# Shaping a minibinder against a Streptomyces DUF4145 protein

Let us begin with a tyrosine. It sat on a helix of our target, a DUF4145 domain-containing protein from Streptomyces, where a stretch of nonpolar side chains met a border of glutamates and arginines. Facing it was a minibinder of 91 residues.

The target sequence was: VGYRSVVERIAKEKGAVGNSLYSKITSLGEQGVPGNIVDAFHEARVVGNDSVHDGLAYSREEIADIAELIGEAIFVLYVQPAERARMAAARAARRLAANASS

The starting binder was: SELSEAERAERRRRATERFERAVRAGRRAARRGGLISEADAEEIIERHRRRLEAFMRAGVVSGSEIVELQLEFVKAVYFPSPEERERRARR

In silico complex, binder last:
Amino acid sequence: VGYRSVVERIAKEKGAVGNSLYSKITSLGEQGVPGNIVDAFHEARVVGNDSVHDGLAYSREEIADIAELIGEAIFVLYVQPAERARMAAARAARRLAANASS
Amino acid sequence: SELSEAERAERRRRATERFERAVRAGRRAARRGGLISEADAEEIIERHRRRLEAFMRAGVVSGSEIVELQLEFVKAVYFPSPEERERRARR
């Protein structure tokens, strides 16, 4: 499993549209995904192709950044929204409980 | 491999840090939101930790395997199937 595969799965789950992984990643930016994450996904797309096509070792900078950046993308796209939704639900439940007690 | 041992060690360290951040988030979800029982959360955490440790012992740590593990862990905790969500709600 390569970085390209992980990014394509995330893009699909986050409602990306387009005929190619490139256009799908671009559409995430249009939907409001932060630019640094969009850039990281494009880097992962490019590195995945280069790895398969040429068998090349990744540059030190590219290798150092990609797993880190995809990990940040997972946190931003999956964890943070789920935690915000949980906190909003907890506030709503407290309001309902307060109303029921009064 | 193509990376020095120092570079491989640094990548393992960074991957571990990201996994541990996801673990802390999963534990918070178990304690605060009732998304998952503490027991279910610890089972998922332990299963995924064992996979991470196996990757590290093998000495071949692919960045893509680590991020896939992170994704699966996050989805197991925060995005259960409807059936799993109902099972958790009955507990």

All the structures and outcomes here were computed predictions, and real binding may differ.

That tyrosine was the target's Tyr78, not to be confused with the binder's own Tyr78. The binder laid helix 3 along the nonpolar stretch, while its helix 1 arginines paired with target Glu68 and Glu72. Each mutant was built on, and compared with, the best design so far, which I will call the template.

## 1. R11G, E72N and Y78L

The predicted effect of R11G, E72N and Y78L on binding was strongly unfavorable, and the template stood. Binder Arg11 had only grazed target Arg60, but Glu72 had paired with target Arg9, and Tyr78 had rested on target Val79, Ala82 and Glu83, hydrogen-bonding to the last. The mutant could not be placed reliably, and no single mutation could be blamed.

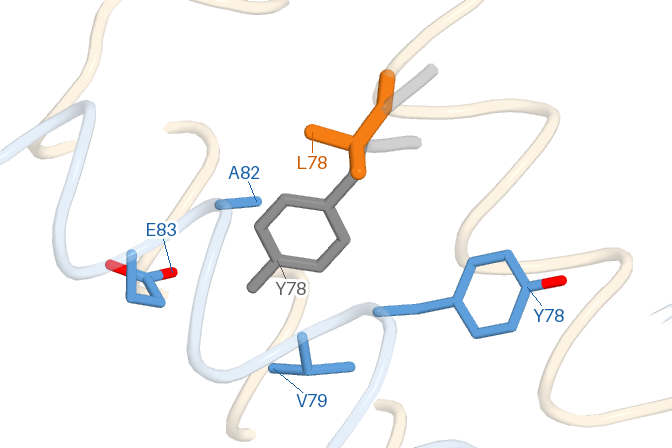
Y78L laid onto the template's pose, with the old side chain gray, the new one orange, and target Tyr78, Val79, Ala82 and Glu83 blue. Each close-up shows one of several predicted models, with close polar atoms joined by dashes; a bond that most other predictions lack is treated as absent in the text.

## 2. E7L, R11Y and K75A

The E7L, R11Y and K75A mutant was modelled as a far weaker binder and was dropped. Binder Glu7 and Arg11 had hardly reached target Arg60, whereas Lys75 on helix 3 had formed a salt bridge with target Glu13 and lain against target Tyr78. That made the lysine my main suspect, though no dependable complex emerged to check.

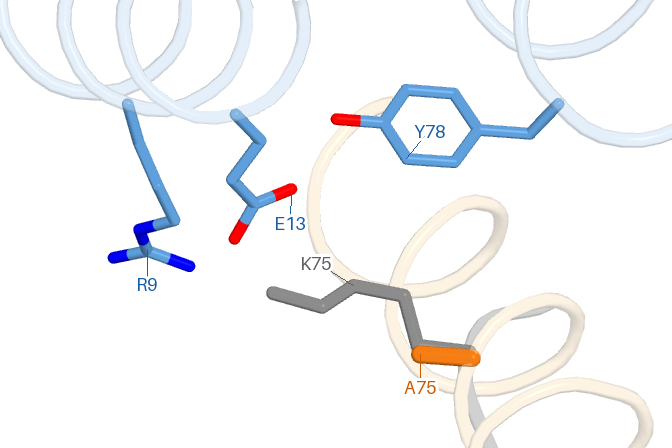
K75A laid onto the template's pose, near target Arg9, Glu13 and Tyr78.

## 3. L3E, L71I and V74A

Under L3E, L71I and V74A, the interface was expected to become much weaker, so the template stayed. Binder Leu3 had made no lasting contact, but Leu71 had touched target Ile74 and Tyr78, and Val74 target Ile74 and Val79. Reshaping one and shortening the other probably loosened the nonpolar center, although the mutant's position was uncertain.

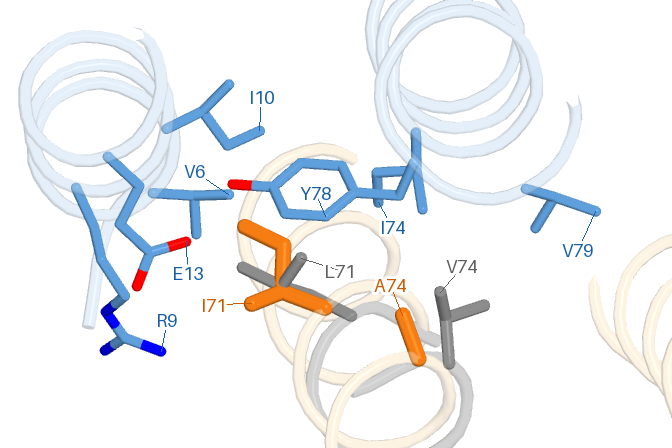
L71I and V74A laid onto the template's pose, near target Ile74, Tyr78 and Val79.

## 4. L71K

We come to L71K, whose computed outcome was a steep decline in binding. It was discarded. The binder's leucine had nestled against target Ile74 and Tyr78, and with lysine no convincing arrangement appeared. Presumably a charge there would have had to shed water with little in return.

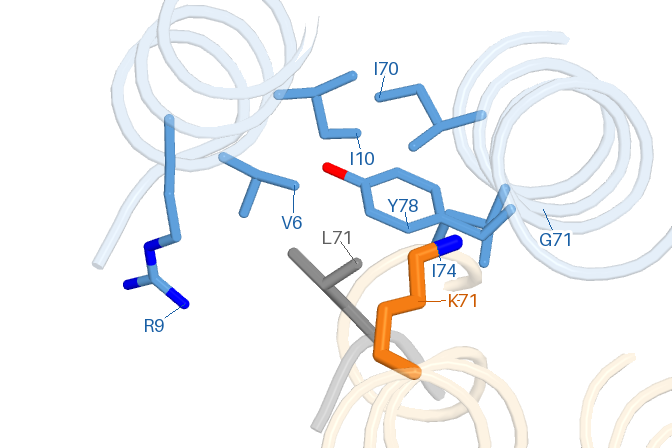
L71K laid onto the template's pose, near target Ile10, Ile74 and Tyr78.

## 5. L71R

For L71R, the predicted effect was also strongly unfavorable, and leucine remained. Arginine put a broad, charged group where a compact hydrocarbon had met target Ile74 and Tyr78, and again the binder could not be located with confidence. Both single mutants suggested that this patch disfavored long, positive side chains.

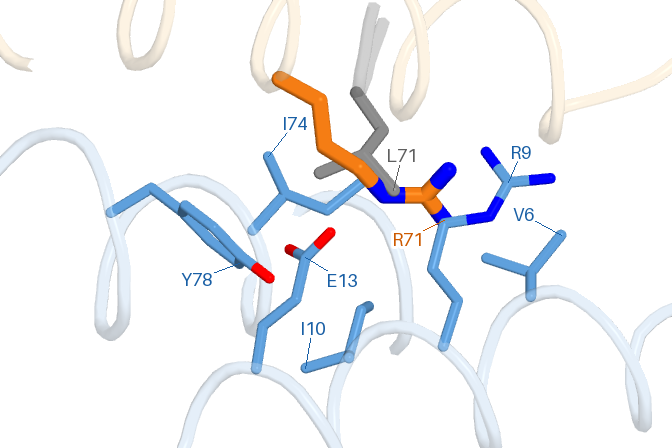
L71R laid onto the template's pose, near target Arg9, Glu13, Ile74 and Tyr78.

## 6. L35M

The L35M mutant was about equal to the template in predicted binding and was not kept. Leu35, in a binder loop, had leaned on target Arg86, whereas methionine found no steady partner. Elsewhere, binder Arg32 gained a salt bridge to target Glu83, while binder Glu72 lost its bridge to target Arg9. These peripheral contacts seemed exchangeable.

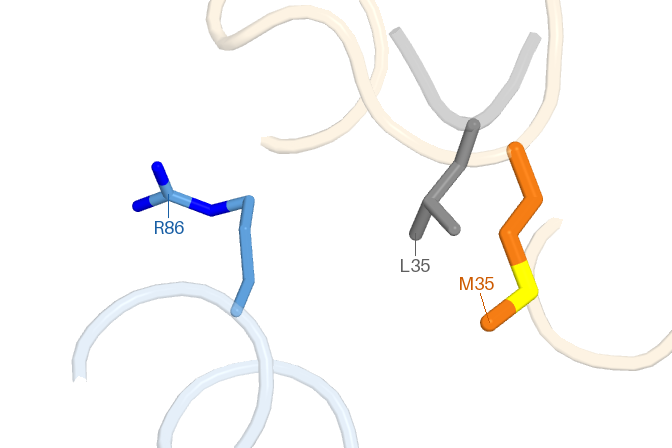
L35M beside target Arg86.

## 7. Y78I

With Y78I, the modelled interface became far weaker, and the template was unchanged. The binder's tyrosine had spanned target Val79, Ala82 and Glu83, but the isoleucine mutant had no trustworthy placement. A short, branched side chain probably could not cover that surface, though ring and hydrogen bond had vanished together, so either might have mattered.

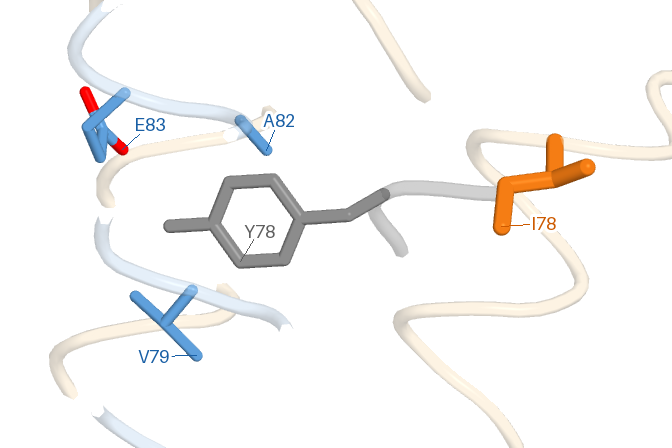
Y78I laid onto the template's pose, facing target Val79, Ala82 and Glu83.

## 8. S64V

The binder received S64V, and the outcome was a large improvement in predicted binding. This became the template. Serine, early in helix 3, had touched target Gly2 and Tyr3 and hydrogen-bonded to the backbone of target Val1. Valine gave up that bond but kept the packing, and its backbone bonded to target Tyr3. A nonpolar side chain plausibly suited this aromatic neighbor better. The gain came despite losing the bridge from binder Glu72 to target Arg9.

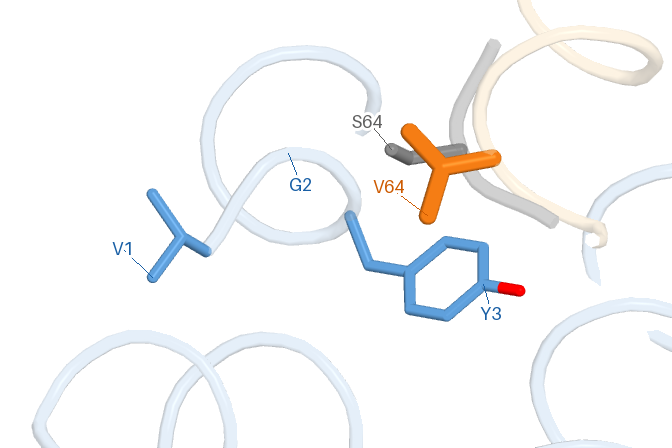
S64V beside target Val1, Gly2 and Tyr3.

## 9. F79Y

The computed effect of F79Y on binding was favorable, and it was carried forward. Just beyond binder helix 3, phenylalanine had rested on target Tyr78. Tyrosine preserved that contact, reached target Ala82, and hydrogen-bonded to the backbone of target Tyr78. The added hydroxyl likely anchored a ring that already fitted.

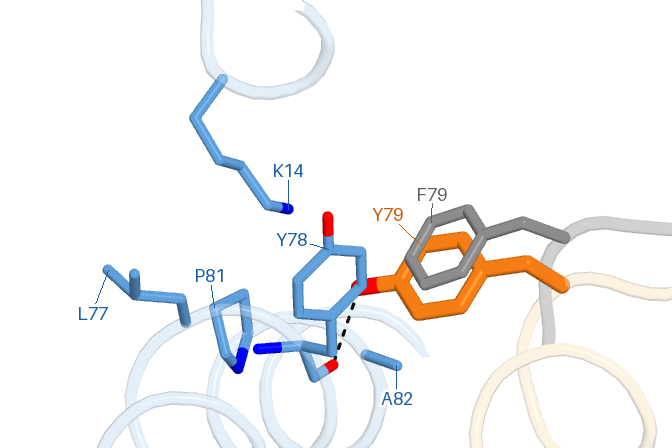
F79Y near target Leu77, Tyr78, Pro81 and Ala82.

## 10. F55I, G63L and V67L

The F55I, G63L and V67L mutant was predicted to bind more strongly than the template, and replaced it. Binder Gly63 had merely brushed target Tyr3, whereas leucine reached target Ile63, Ala64 and Ala67. Binder Leu67 kept valine's contacts with target Ala67 and Ile70 and added Tyr3. Position 55, on helix 2, stayed out of contact, while binder Arg14 gained a salt bridge to target Asp65. Fuller packing along helix 3 was a likely explanation, but no mutation was tested alone.

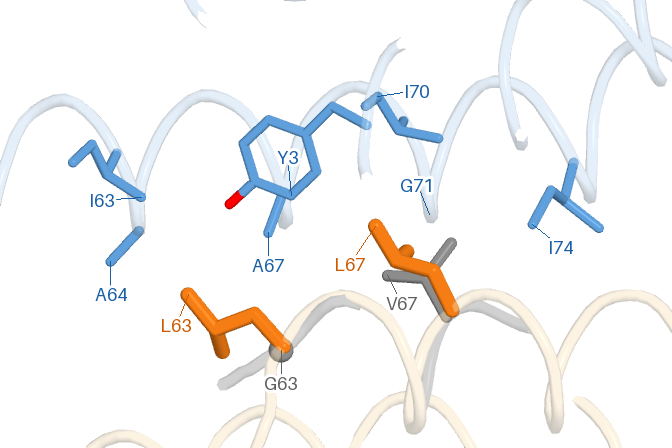
G63L and V67L among target Tyr3, Ile63, Ala64, Ala67 and Ile70.

## 11. G59P, Q70Y and S81T

Under G59P, Q70Y and S81T, the interface was expected to weaken, and none was retained. Binder loop positions 59 and 81 made no steady contact before or after. On helix 3, Tyr70 still touched target Gly71 and Ile74 but lacked glutamine's hydrogen bond to the Gly71 backbone. Binder Arg21 also let go of target Glu72 and Phe75. These losses may have outweighed new salt bridges elsewhere, or proline may have strained its loop.

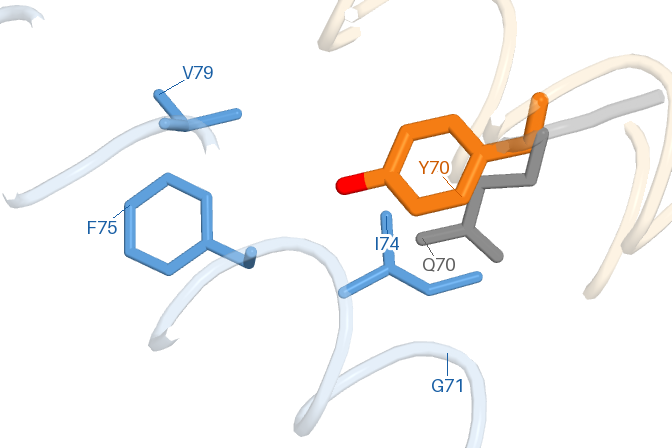
Q70Y near target Gly71, Ile74, Phe75 and Val79.

## 12. Y78F

The mutation Y78F brought essentially no change in predicted binding, so tyrosine stayed. Phenylalanine still covered target Val79 and Ala82, while losing the packing and hydrogen bond with target Glu83. Set this beside Y78I, and the ring appeared to matter much more than the hydroxyl.

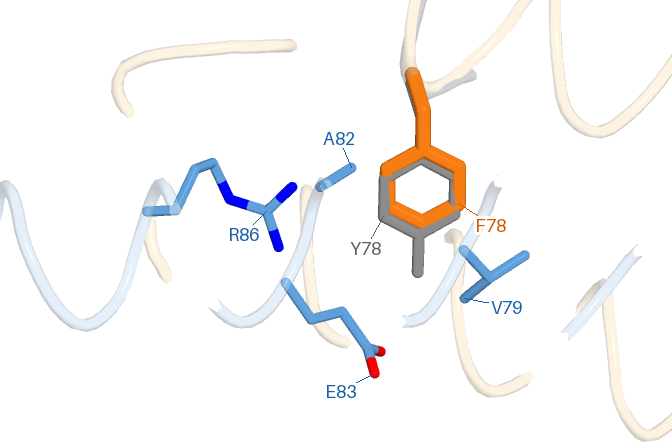
Y78F facing target Val79, Ala82, Glu83 and Arg86.

## 13. S1N, E2Q and R18P

Together, S1N, E2Q and R18P had a roughly neutral computed effect and were left behind. The binder's tip lost its backbone hydrogen bonds to target Arg60. Pro18 stayed against target Gly71 but lacked arginine's bridge to target Glu68. Proline usually disturbs a helix, and the contacts did not clearly explain this tolerance.

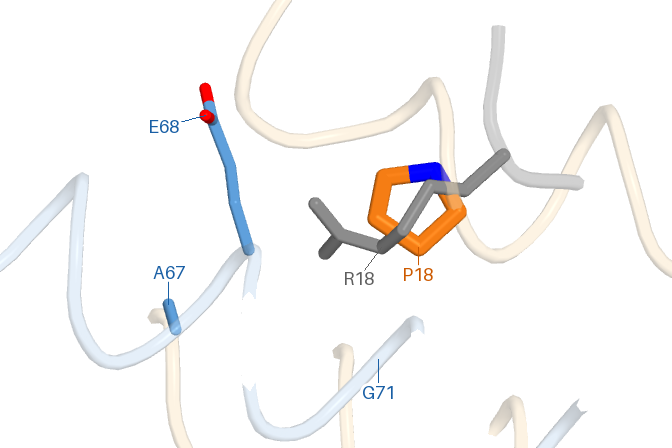
R18P near target Ala67, Glu68 and Gly71.

## 14. E2P

The E2P mutant was modelled as binding much like the template, which stayed in place. Both glutamate and proline at binder position 2 hydrogen-bonded to target Arg60 through the backbone, which was probably why the side chain mattered so little.

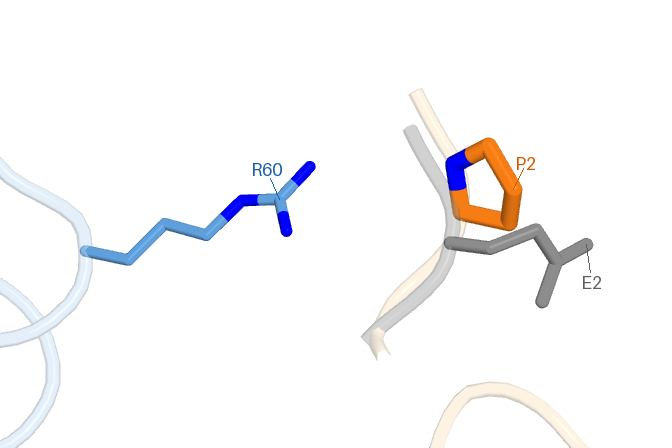
E2P beside target Arg60.

## 15. E7A

With E7A, the predicted interface became neither stronger nor weaker, and glutamate was retained. On binder helix 1, Glu7 had formed a salt bridge with target Arg60 while sitting near the negative charge of target Glu61. Alanine removed both the attraction and the repulsion, which may have cancelled.

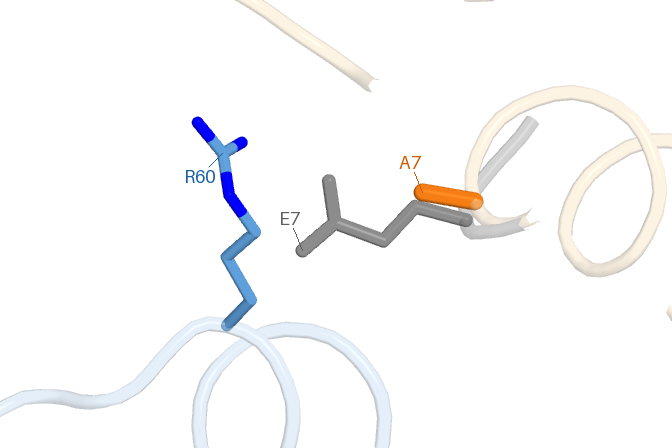
E7A beside target Arg60.

## 16. A29S

Introducing A29S left computed binding about the same, and it was not adopted. Alanine on binder helix 1 had lacked a steady partner, whereas serine hydrogen-bonded to target Glu83. However, binder Tyr78 lost its bond to that glutamate, and binder Leu35 left target Arg86. The new bond looked like a trade.

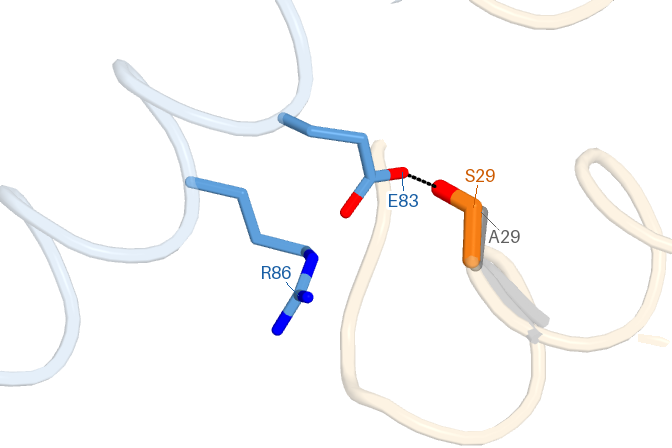
A29S near target Glu83 and Arg86.

## 17. G34M, V74I and Y79F

The expected effect of G34M, V74I and Y79F on binding was unfavorable, and the template held. In a binder loop, Met34 gained packing against target Glu83 and Arg86. But binder Ile74 lost valine's contact with target Tyr78, and Phe79 gave up both target Ala82 and the bond to the target's backbone. Undoing F79Y probably contributed, though the other mutations could have too.

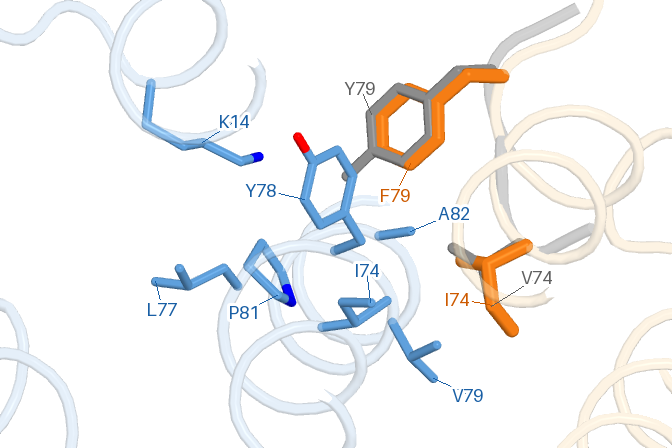
V74I and Y79F near target Ile74, Tyr78, Val79 and Ala82.

## 18. L63G, E68A and Y78R

The L63G, E68A and Y78R mutant was a far weaker binder in the prediction and was set aside. Binder Gly63 surrendered the packing on target Ile63, Ala64 and Ala67, and Ala68 no longer reached target Val6. Arg78 only skimmed the surface that tyrosine had covered. Contact thinned at both ends of helix 3, so the cost may have been shared.

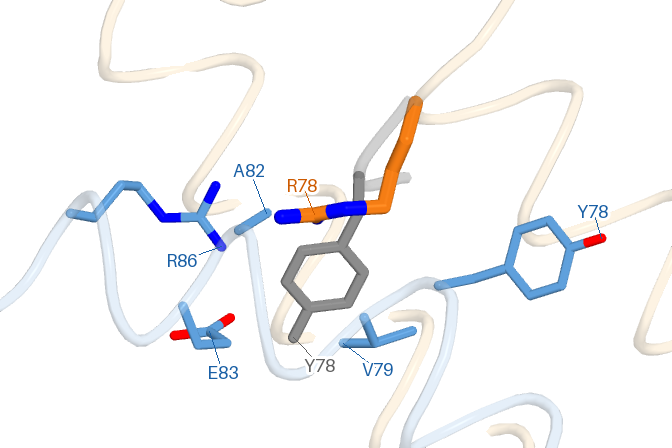
Y78R near target Tyr78, Val79, Ala82, Glu83 and Arg86.

## What this target wanted

The best design carried S64V, F79Y, F55I, G63L and V67L. It was predicted to bind far better than the starting binder, with a confidently modelled interface.

Its sequence was: SELSEAERAERRRRATERFERAVRAGRRAARRGGLISEADAEEIIERHRRRLEAIMRAGVVSLVEILELQLEFVKAVYYPSPEERERRARR

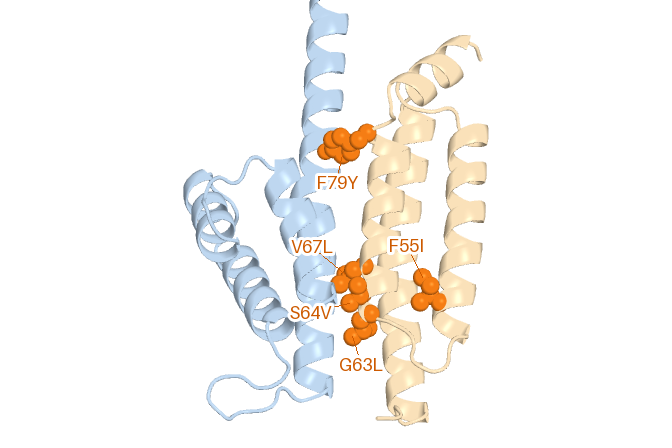
The whole final complex, with the target pale blue, the binder pale orange, and side chains that differ from the start as orange spheres.

So what should we take away? The predictions favored a well-filled nonpolar face on binder helix 3: valine at 64, leucines at 63 and 67 (introduced together with Ile55), and Leu71 and Val74 against target Ile74 and Tyr78. They favored an aromatic ring at binder position 78, with the hydroxyl optional, and tyrosine at 79, where the hydroxyl could reach the target's backbone.

Around that face, the favored design kept binder Gln70 bonded to the target's backbone, Lys75 paired with target Glu13, and helix 1 arginines facing acidic residues, though none was tested alone. Mutations near target Arg60 or Arg86, at binder positions 2, 7, 29 and 35, made little predicted difference by themselves. The clearest things to avoid, according to the predictions, were a positive charge at binder position 71 and the loss of the ring at 78.